# Antibody Fv designs against a ComEA family DNA-binding protein

The target was a ComEA family DNA-binding protein from Oscillospiraceae, possibly a single domain of it.

Target sequence: MIIGYNAFFVPDASGYQYFAASQAEIAVDSGADKTESPAIGVVNINTASEEELDTLPGIGPAIAAEIIAYREENGPFRSPEEIMSVNRIGEKTFEKMKAYITV

Starting Fv, numbered sequentially along each chain: VH: QVQLVQSGAEVKKPGSSVKVSCKASGGSIKYYHIGWVRQAPGQGLEWVGSVLVVINLANYARKFQGRVTITADKSSNIAYMELTSLRFEDTAVYYCARIDNDYSDSDDSEYVYGMDVWGQGTTVTVSS VL: QSALTQPPSASGSPGQSVTISCTGTYNEVMYFDLISWYQQHAGKVPKLMIFEVSKRPSGVPDRFSGSKSGNTASLTVSGLQAEDEADYYCSSRIDPEMIYVFGGGTKLTVL

The predicted pose of the binder on its target:
Amino acid sequence: MIIGYNAFFVPDASGYQYFAASQAEIAVDSGADKTESPAIGVVNINTASEEELDTLPGIGPAIAAEIIAYREENGPFRSPEEIMSVNRIGEKTFEKMKAYITV
Amino acid sequence: QVQLVQSGAEVKKPGSSVKVSCKASGGSIKYYHIGWVRQAPGQGLEWVGSVLVVINLANYARKFQGRVTITADKSSNIAYMELTSLRFEDTAVYYCARIDNDYSDSDDSEYVYGMDVWGQGTTVTVSS
Amino acid sequence: QSALTQPPSASGSPGQSVTISCTGTYNEVMYFDLISWYQQHAGKVPKLMIFEVSKRPSGVPDRFSGSKSGNTASLTVSGLQAEDEADYYCSSRIDPEMIYVFGGGTKLTVL
């Protein structure tokens, strides 16, 4: 039985610079049917395929293609915030997706 | 409502430098680009470059690469443009503008793409 | 030499319609879905009138409309009024560098 890794939680109250850690490492008899948090759906914007990018909130096929075009021309994103340099991804779109992306 | 207020007019000699500030009030510019557009007397609008404020990431028009530096301070809500090695043809009004980069599938009037808020302009005169 | 070409002037009588064209090169035509139009009254700052070819920001009257066909975008001002006398600039983004270009501008005169 494989224990899901715990996203920790936020012992320091800031909420997102780190992120721990309850007891996700323990085998659970019925653990296969436990739901994982949305954190397991985090997309790496430097390596994700167009199909994977298309799963992000506010992102359809056209904007997903723009993300790929940007990173092909400019190199890897240096931080998640750099995605706002991609055409049609502004403040409102970033706020929808920021919890679901990493570099 | 966001407003952009720029620093005052400058008179400079050829070969010197100028740094123009653009302070935002009424809202944060942290997650926006601030663009710089200039207009020489009697001429049209010309793009200079922009900065993504939150990470201080700038892009410059090719004409200005090597002479322009565009920066931002997200904590003070200010963007800056510095132009060096000034020439007579750099005489212009320099505008800052907030660039909204969002998209909506609907005609939601709250989603805008483009330079939607402009500063009042800063006149830079290069004369000997 | 701008990648976006506009006529230097246009004119119309009050109540009529005037159309201002903006013609791009082949590359700008490929990305013309993001064309914007700016109005600038003499001595004033530019104002965004149209974005994404045909969308109006809040507060822009619906007598301002935009369209495109092929490599040419058009701004149409219907029901022309004296306050519409201004310079009009088209603009497009050149990706992926987030660089903009402006047309040379069109001076609209209301006769």

All structures and outcomes below are computed predictions, and none was tested experimentally.

## The target loop around N87 and R88

The first design combined heavy-chain Y113K with light-chain Y31D and L34D. Heavy-chain Y113 had hydrogen-bonded to target N87, light-chain L34 had grazed target N87 and R88, and light-chain Y31 had no stable contact. The predictions suggested that these mutations may render the binder more potent than the starting Fv, and all were carried forward. In a shifted pose, heavy-chain K113 kept the hydrogen bond and lay against target R88, which gained a salt bridge to light-chain E52. That bridge may explain the gain, but no mutation was isolated.

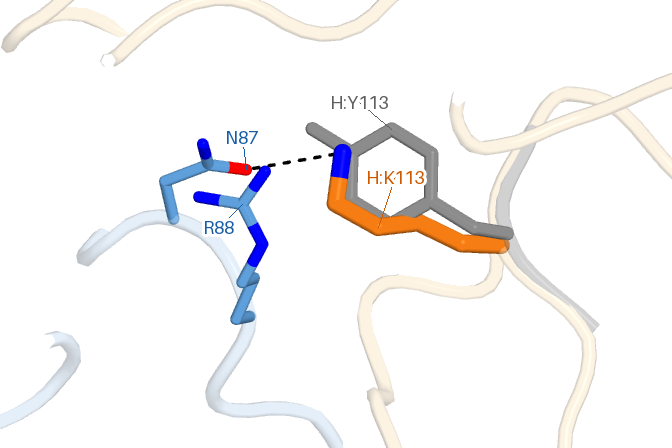
Heavy-chain Y113K beside target N87 and R88, with the old side chain gray, the new one orange and target residues blue. Dashes in these pictures mark polar contacts in a single prediction; some don't hold up in repeat predictions, and the text doesn't count them.

## The heavy-chain contact surface

Heavy-chain Y32T, L57Y and Y111F altered residues that had hydrogen-bonded to target E91, touched target E82 and hydrogen-bonded to target K96, respectively. The set was predicted to underperform the best design so far. Heavy-chain Y57 reached target R78, but T32 lost contact, and F111 lacked the hydroxyl to bond with target K96. The losses apparently outweighed the addition.

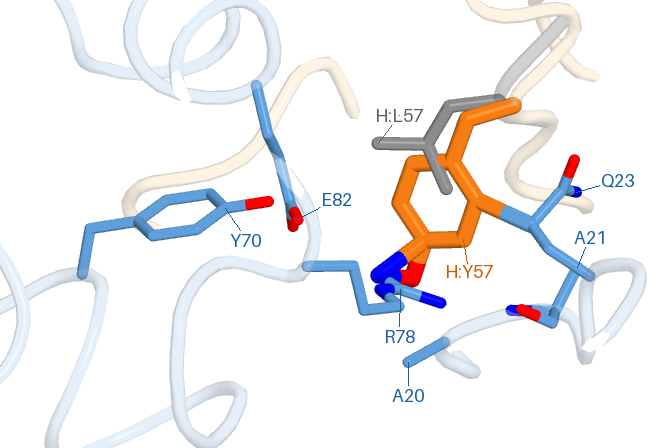
Heavy-chain L57Y near target Y70, R78 and E82.

Heavy-chain N101D was paired with light-chain E52M. The asparagine had hydrogen-bonded to the backbone of target M84, V86, R88 and I89, and the glutamate had formed the bridge to target R88. With the best design so far as the baseline, the pair lowered predicted affinity sharply. No reliable pose emerged. Aspartate lacks asparagine's hydrogen-bond-donating amide and methionine cannot form a salt bridge, so either could have been responsible.

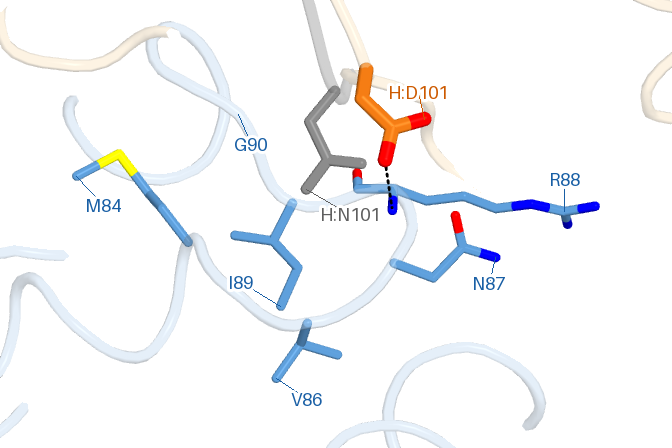
Heavy-chain N101D beside target M84 and V86 through G90.

Heavy-chain I55H and L57H replaced aliphatic residues resting against target E82 and, for the isoleucine, E81. This binder was predicted to fall far short of the best design so far. It could not be placed with confidence, perhaps because rigid, polar rings fitted poorly against the glutamates' hydrocarbon stems.

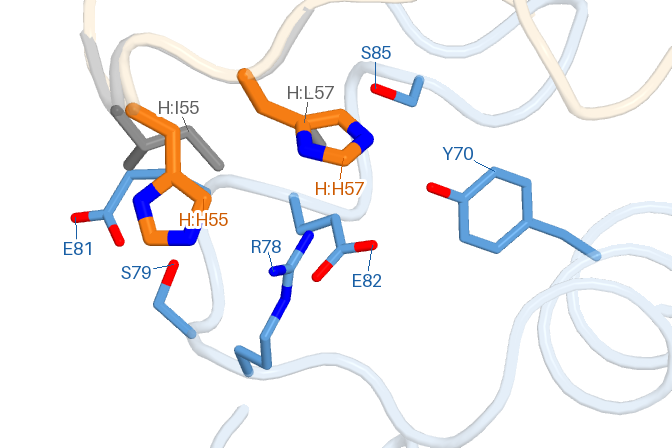
Heavy-chain I55H and L57H near target E81, E82 and S85.

## The light-chain edge and the heavy-chain loops

Light-chain E97K reversed the charge of a residue that only brushed target N74. The variant roughly kept its predicted affinity and was not adopted. The lysine hydrogen-bonded to target N74, but the pose moved and light-chain D95 lost its hold on target N87, possibly cancelling the benefit.

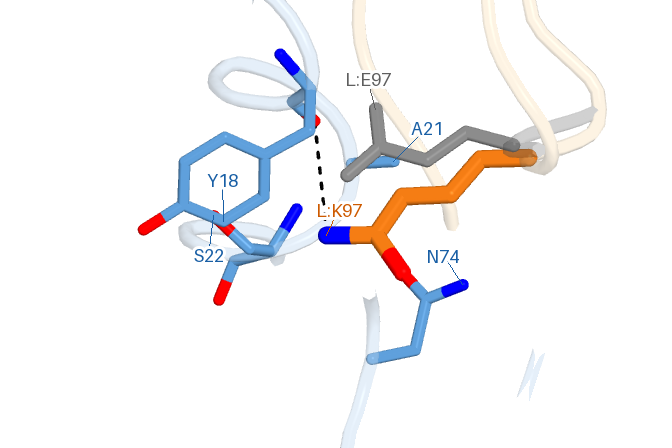
Light-chain E97K near target Y18 and N74.

Heavy-chain Y103D and K113Y changed residues flanking target R88, the latter restoring the original tyrosine. The modelling suggested a less potent binder than the best design so far. Both new residues still met target R88, and heavy-chain D103 added a backbone hydrogen bond to it. However, heavy-chain Y31 lost target E95 and heavy-chain Y111 lost its bond to target K96, so the accompanying pose shift may have been costly.

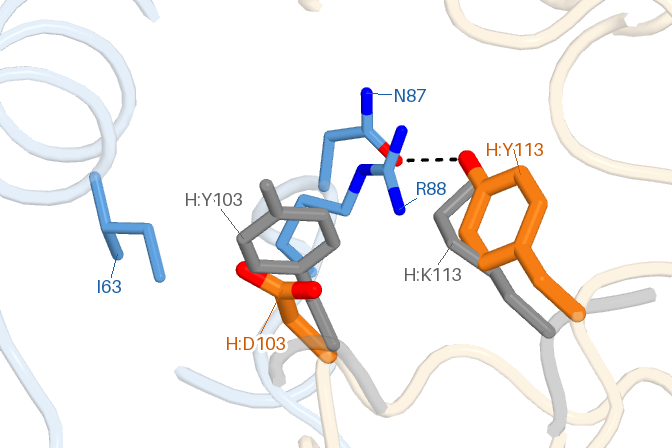
Heavy-chain Y103D and K113Y with target I63, N87 and R88.

Heavy-chain Y32N, Y103T and Y111I removed tyrosines touching target E91, R88 and K92, respectively. The set approximately matched the best design so far in the predictions and was not retained. The threonine and isoleucine kept those partners, while the asparagine hardly reached its own. Heavy-chain Y31 and N101 lost some contacts, which a new salt bridge between heavy-chain D108 and target K92 may have offset.

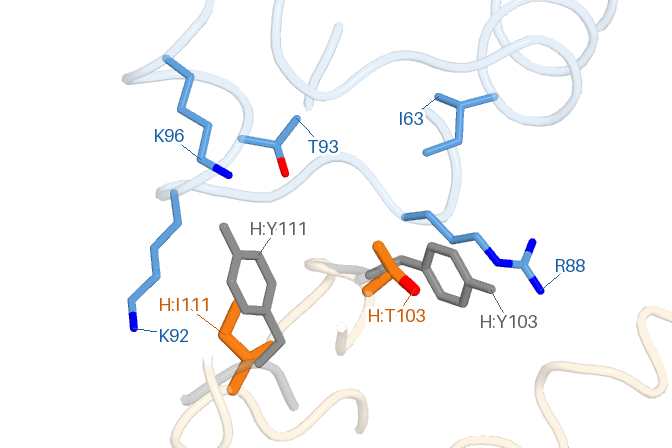
Heavy-chain Y103T and Y111I near target R88, K92 and K96.

The next design combined heavy-chain Y31F and L57Y with light-chain D95A. Heavy-chain Y31 had lain across target M84, E91, F94 and E95, heavy-chain L57 against target E82, and light-chain D95 had bonded to target N87. Predicted affinity fell below that of the best design so far. Heavy-chain Y57 again reached target R78, but F31 lost target F94 and E95, and the alanine made no lasting contact. The reduced coverage plausibly contributed.

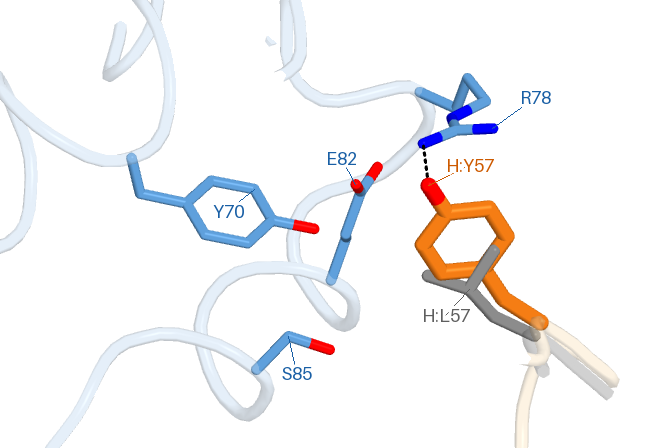
Heavy-chain L57Y near target R78, E82 and S85.

Heavy-chain L52M and D100G were introduced with light-chain D95G. The original residues had, respectively, rested on target M84, skimmed target K92 and bonded to target N87. This binder was predicted to underperform the best design so far by a wide margin. The methionine extended to target E82 and S85, but the glycines made almost no contact and may have loosened both CDR3 loops.

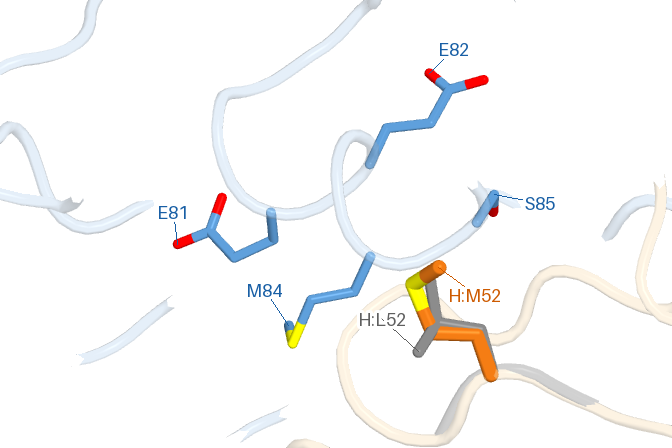
Heavy-chain L52M beside target E82, M84 and S85.

Heavy-chain H33R and D102G were combined with light-chain D34F. Heavy-chain H33 had touched target S85, heavy-chain D102 had hydrogen-bonded to the target backbone from G90 to T93, and light-chain D34 had grazed target R88. The variant lost much of its predicted affinity. Its pose was unresolved. The aspartate's carboxylate had probably capped the start of a target helix, which glycine cannot do, although the other mutations may also have mattered.

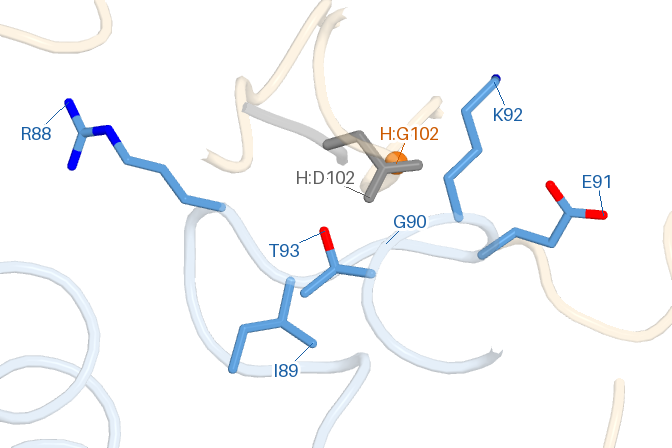
Heavy-chain D102G beside target G90, E91, K92 and T93.

Heavy-chain L52R replaced the leucine against target M84, while light-chain F32P changed a residue without stable contact. The pair was expected to render the binder far less potent than the best design so far. No dependable complex was obtained. A long, charged side chain may have suited the methionine surface poorly, or proline may have distorted the light-chain loop.

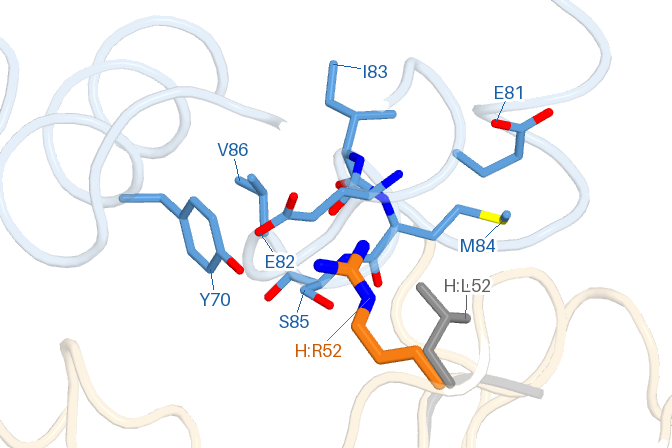
Heavy-chain L52R near target E81, E82, M84 and S85.

## Light-chain CDR3 and the target helix around E73

Light-chain D95P and P96N were made together. The aspartate had bonded to target N87 but sat near the like-charged target E66, and the proline had rested against target Y70 and E73. The pair was predicted to outperform the best design so far and was carried forward. In a shifted pose, light-chain N96 touched target A69 and hydrogen-bonded to target E73 and, through backbone, N74. These bonds and the removal of charge repulsion probably outweighed the lost bond to target N87.

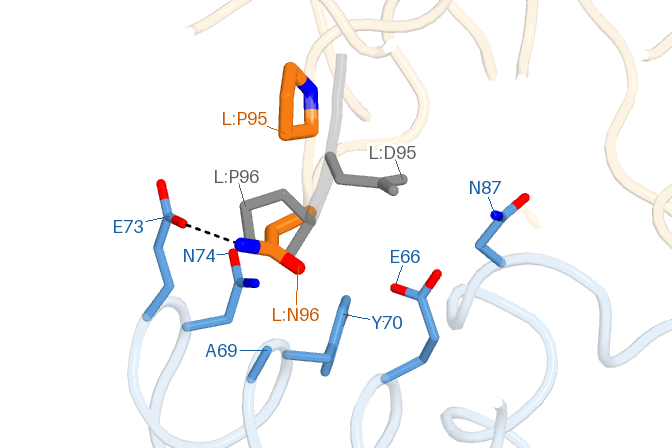
Light-chain D95P and P96N near target E66, A69, E73 and N74.

## The heavy-chain core and its surroundings

Heavy-chain L52V and S109G were combined with light-chain E52I. The leucine had contacted target M84, the serine had no steady partner, and the glutamate had bridged to target R88. Against the best design so far, the set greatly lowered predicted affinity. The shorter valine met target S85 instead of M84, the bridge vanished, and heavy-chain Y31, Y32 and H33 lost contacts. New heavy-chain CDR3 contacts apparently did not compensate.

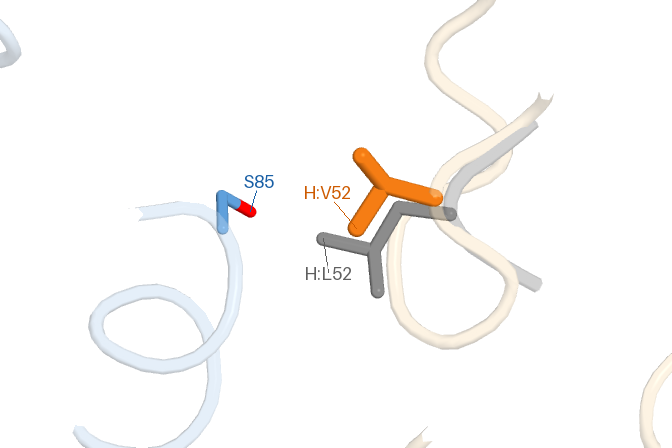
Heavy-chain L52V beside target S85.

Heavy-chain N101W alone replaced the asparagine bonded to the backbone of the target loop. The binder was predicted to trail the best design so far substantially. Tryptophan lay along target V86 through I89 but lost the bonds to target M84, I89 and G90, and light-chain R93 and N96 also lost hydrogen bonds. Bulk seemed a poor substitute for a small, well-placed amide.

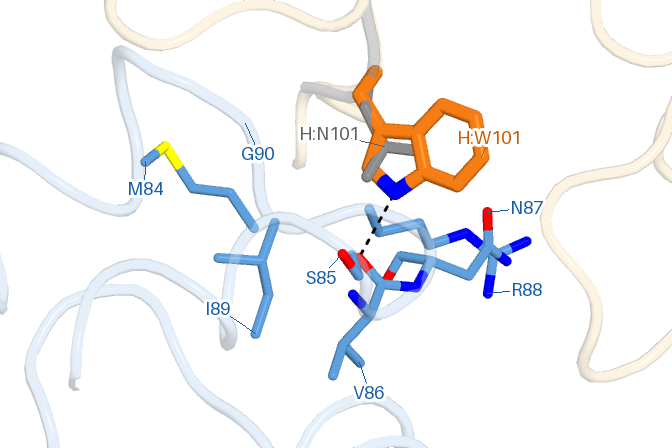
Heavy-chain N101W against target M84 through G90.

## Light-chain CDR3 and heavy-chain CDR1 and CDR2

Light-chain E97K was tried again, now with the glutamate close to the like-charged target E73. The variant gained predicted affinity over the best design so far and was kept. The lysine hydrogen-bonded to target N74, and light-chain N96 gained a bond to the backbone of target Y70. The earlier neutral result suggests a dependence on context: this time there was repulsion to relieve and no light-chain D95 contact to lose.

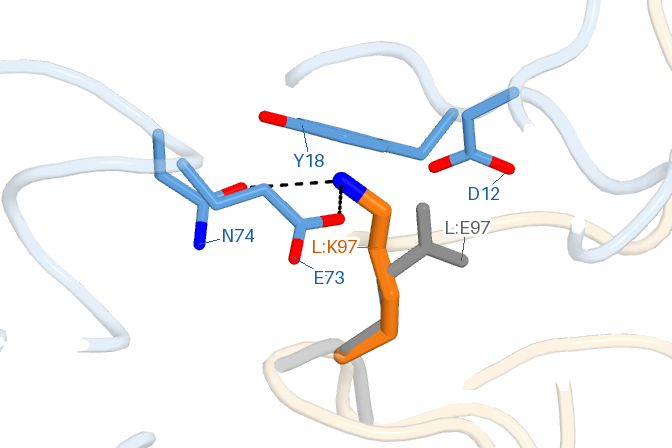
Light-chain E97K near target E73 and N74.

Heavy-chain Y31R, Y32F and L52Y altered residues covering target M84, E91, F94 and E95. The predictions indicated a much less potent binder than the best design so far. No credible pose was found, so the cause remained uncertain, though crowding and added charge near target M84 were plausible.

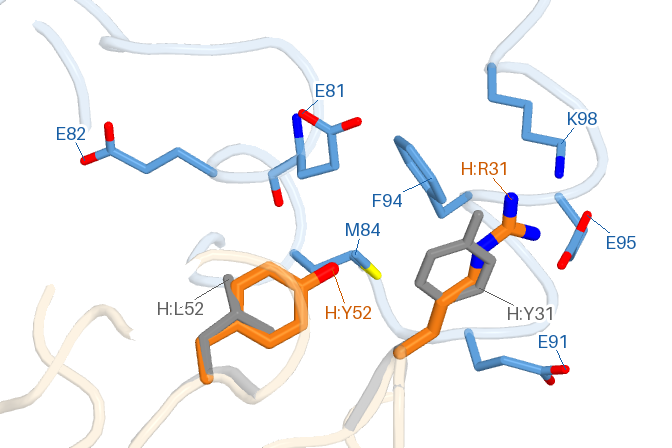
Heavy-chain Y31R and L52Y near target M84, E91, F94 and E95.

## What the predictions favored

The best design overall carried heavy-chain Y113K and light-chain Y31D, L34D, D95P, P96N and E97K. It had a confidently modelled interface and was predicted to bind far better than the starting Fv.

Final sequence: VH: QVQLVQSGAEVKKPGSSVKVSCKASGGSIKYYHIGWVRQAPGQGLEWVGSVLVVINLANYARKFQGRVTITADKSSNIAYMELTSLRFEDTAVYYCARIDNDYSDSDDSEYVKGMDVWGQGTTVTVSS VL: QSALTQPPSASGSPGQSVTISCTGTYNEVMDFDDISWYQQHAGKVPKLMIFEVSKRPSGVPDRFSGSKSGNTASLTVSGLQAEDEADYYCSSRIPNKMIYVFGGGTKLTVL

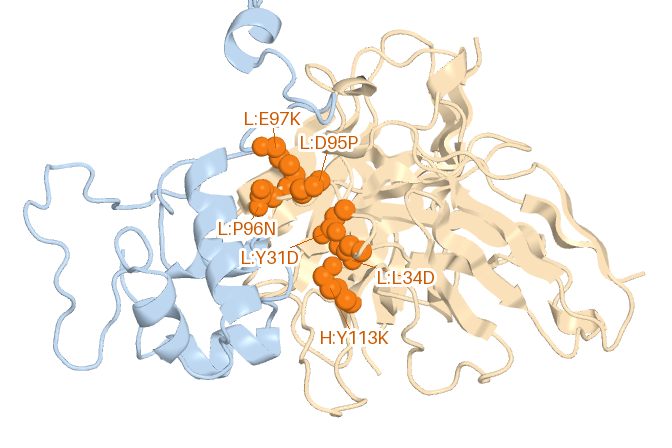
The final complex, with the target pale blue, the binder pale orange and side chains differing from the start as orange spheres.

The predictions favored small polar side chains against the target backbone from M84 to T93: asparagine at heavy-chain 101 and aspartate at heavy-chain 102. Around target M84, E81 and E82, they favored tyrosine at heavy-chain 31 and aliphatic residues at heavy-chain 52, 55 and 57, with leucine at 52. Target N87 and R88 were served by heavy-chain K113 and light-chain R93 and E52. Near target E73 and N74, hydrogen-bond donors at light-chain 96 and 97 were favored, together with proline at light-chain 95. Heavy-chain 32, 103 and 111 tolerated smaller residues in one combination.

The predictions argued against bulk at heavy-chain 101 and against acidic residues at light-chain 95 and 97 facing the target's glutamates. Designs that replaced heavy-chain L52, L57 or D102, or removed the salt bridge to target R88, also fared worse, although those mutations were never examined alone.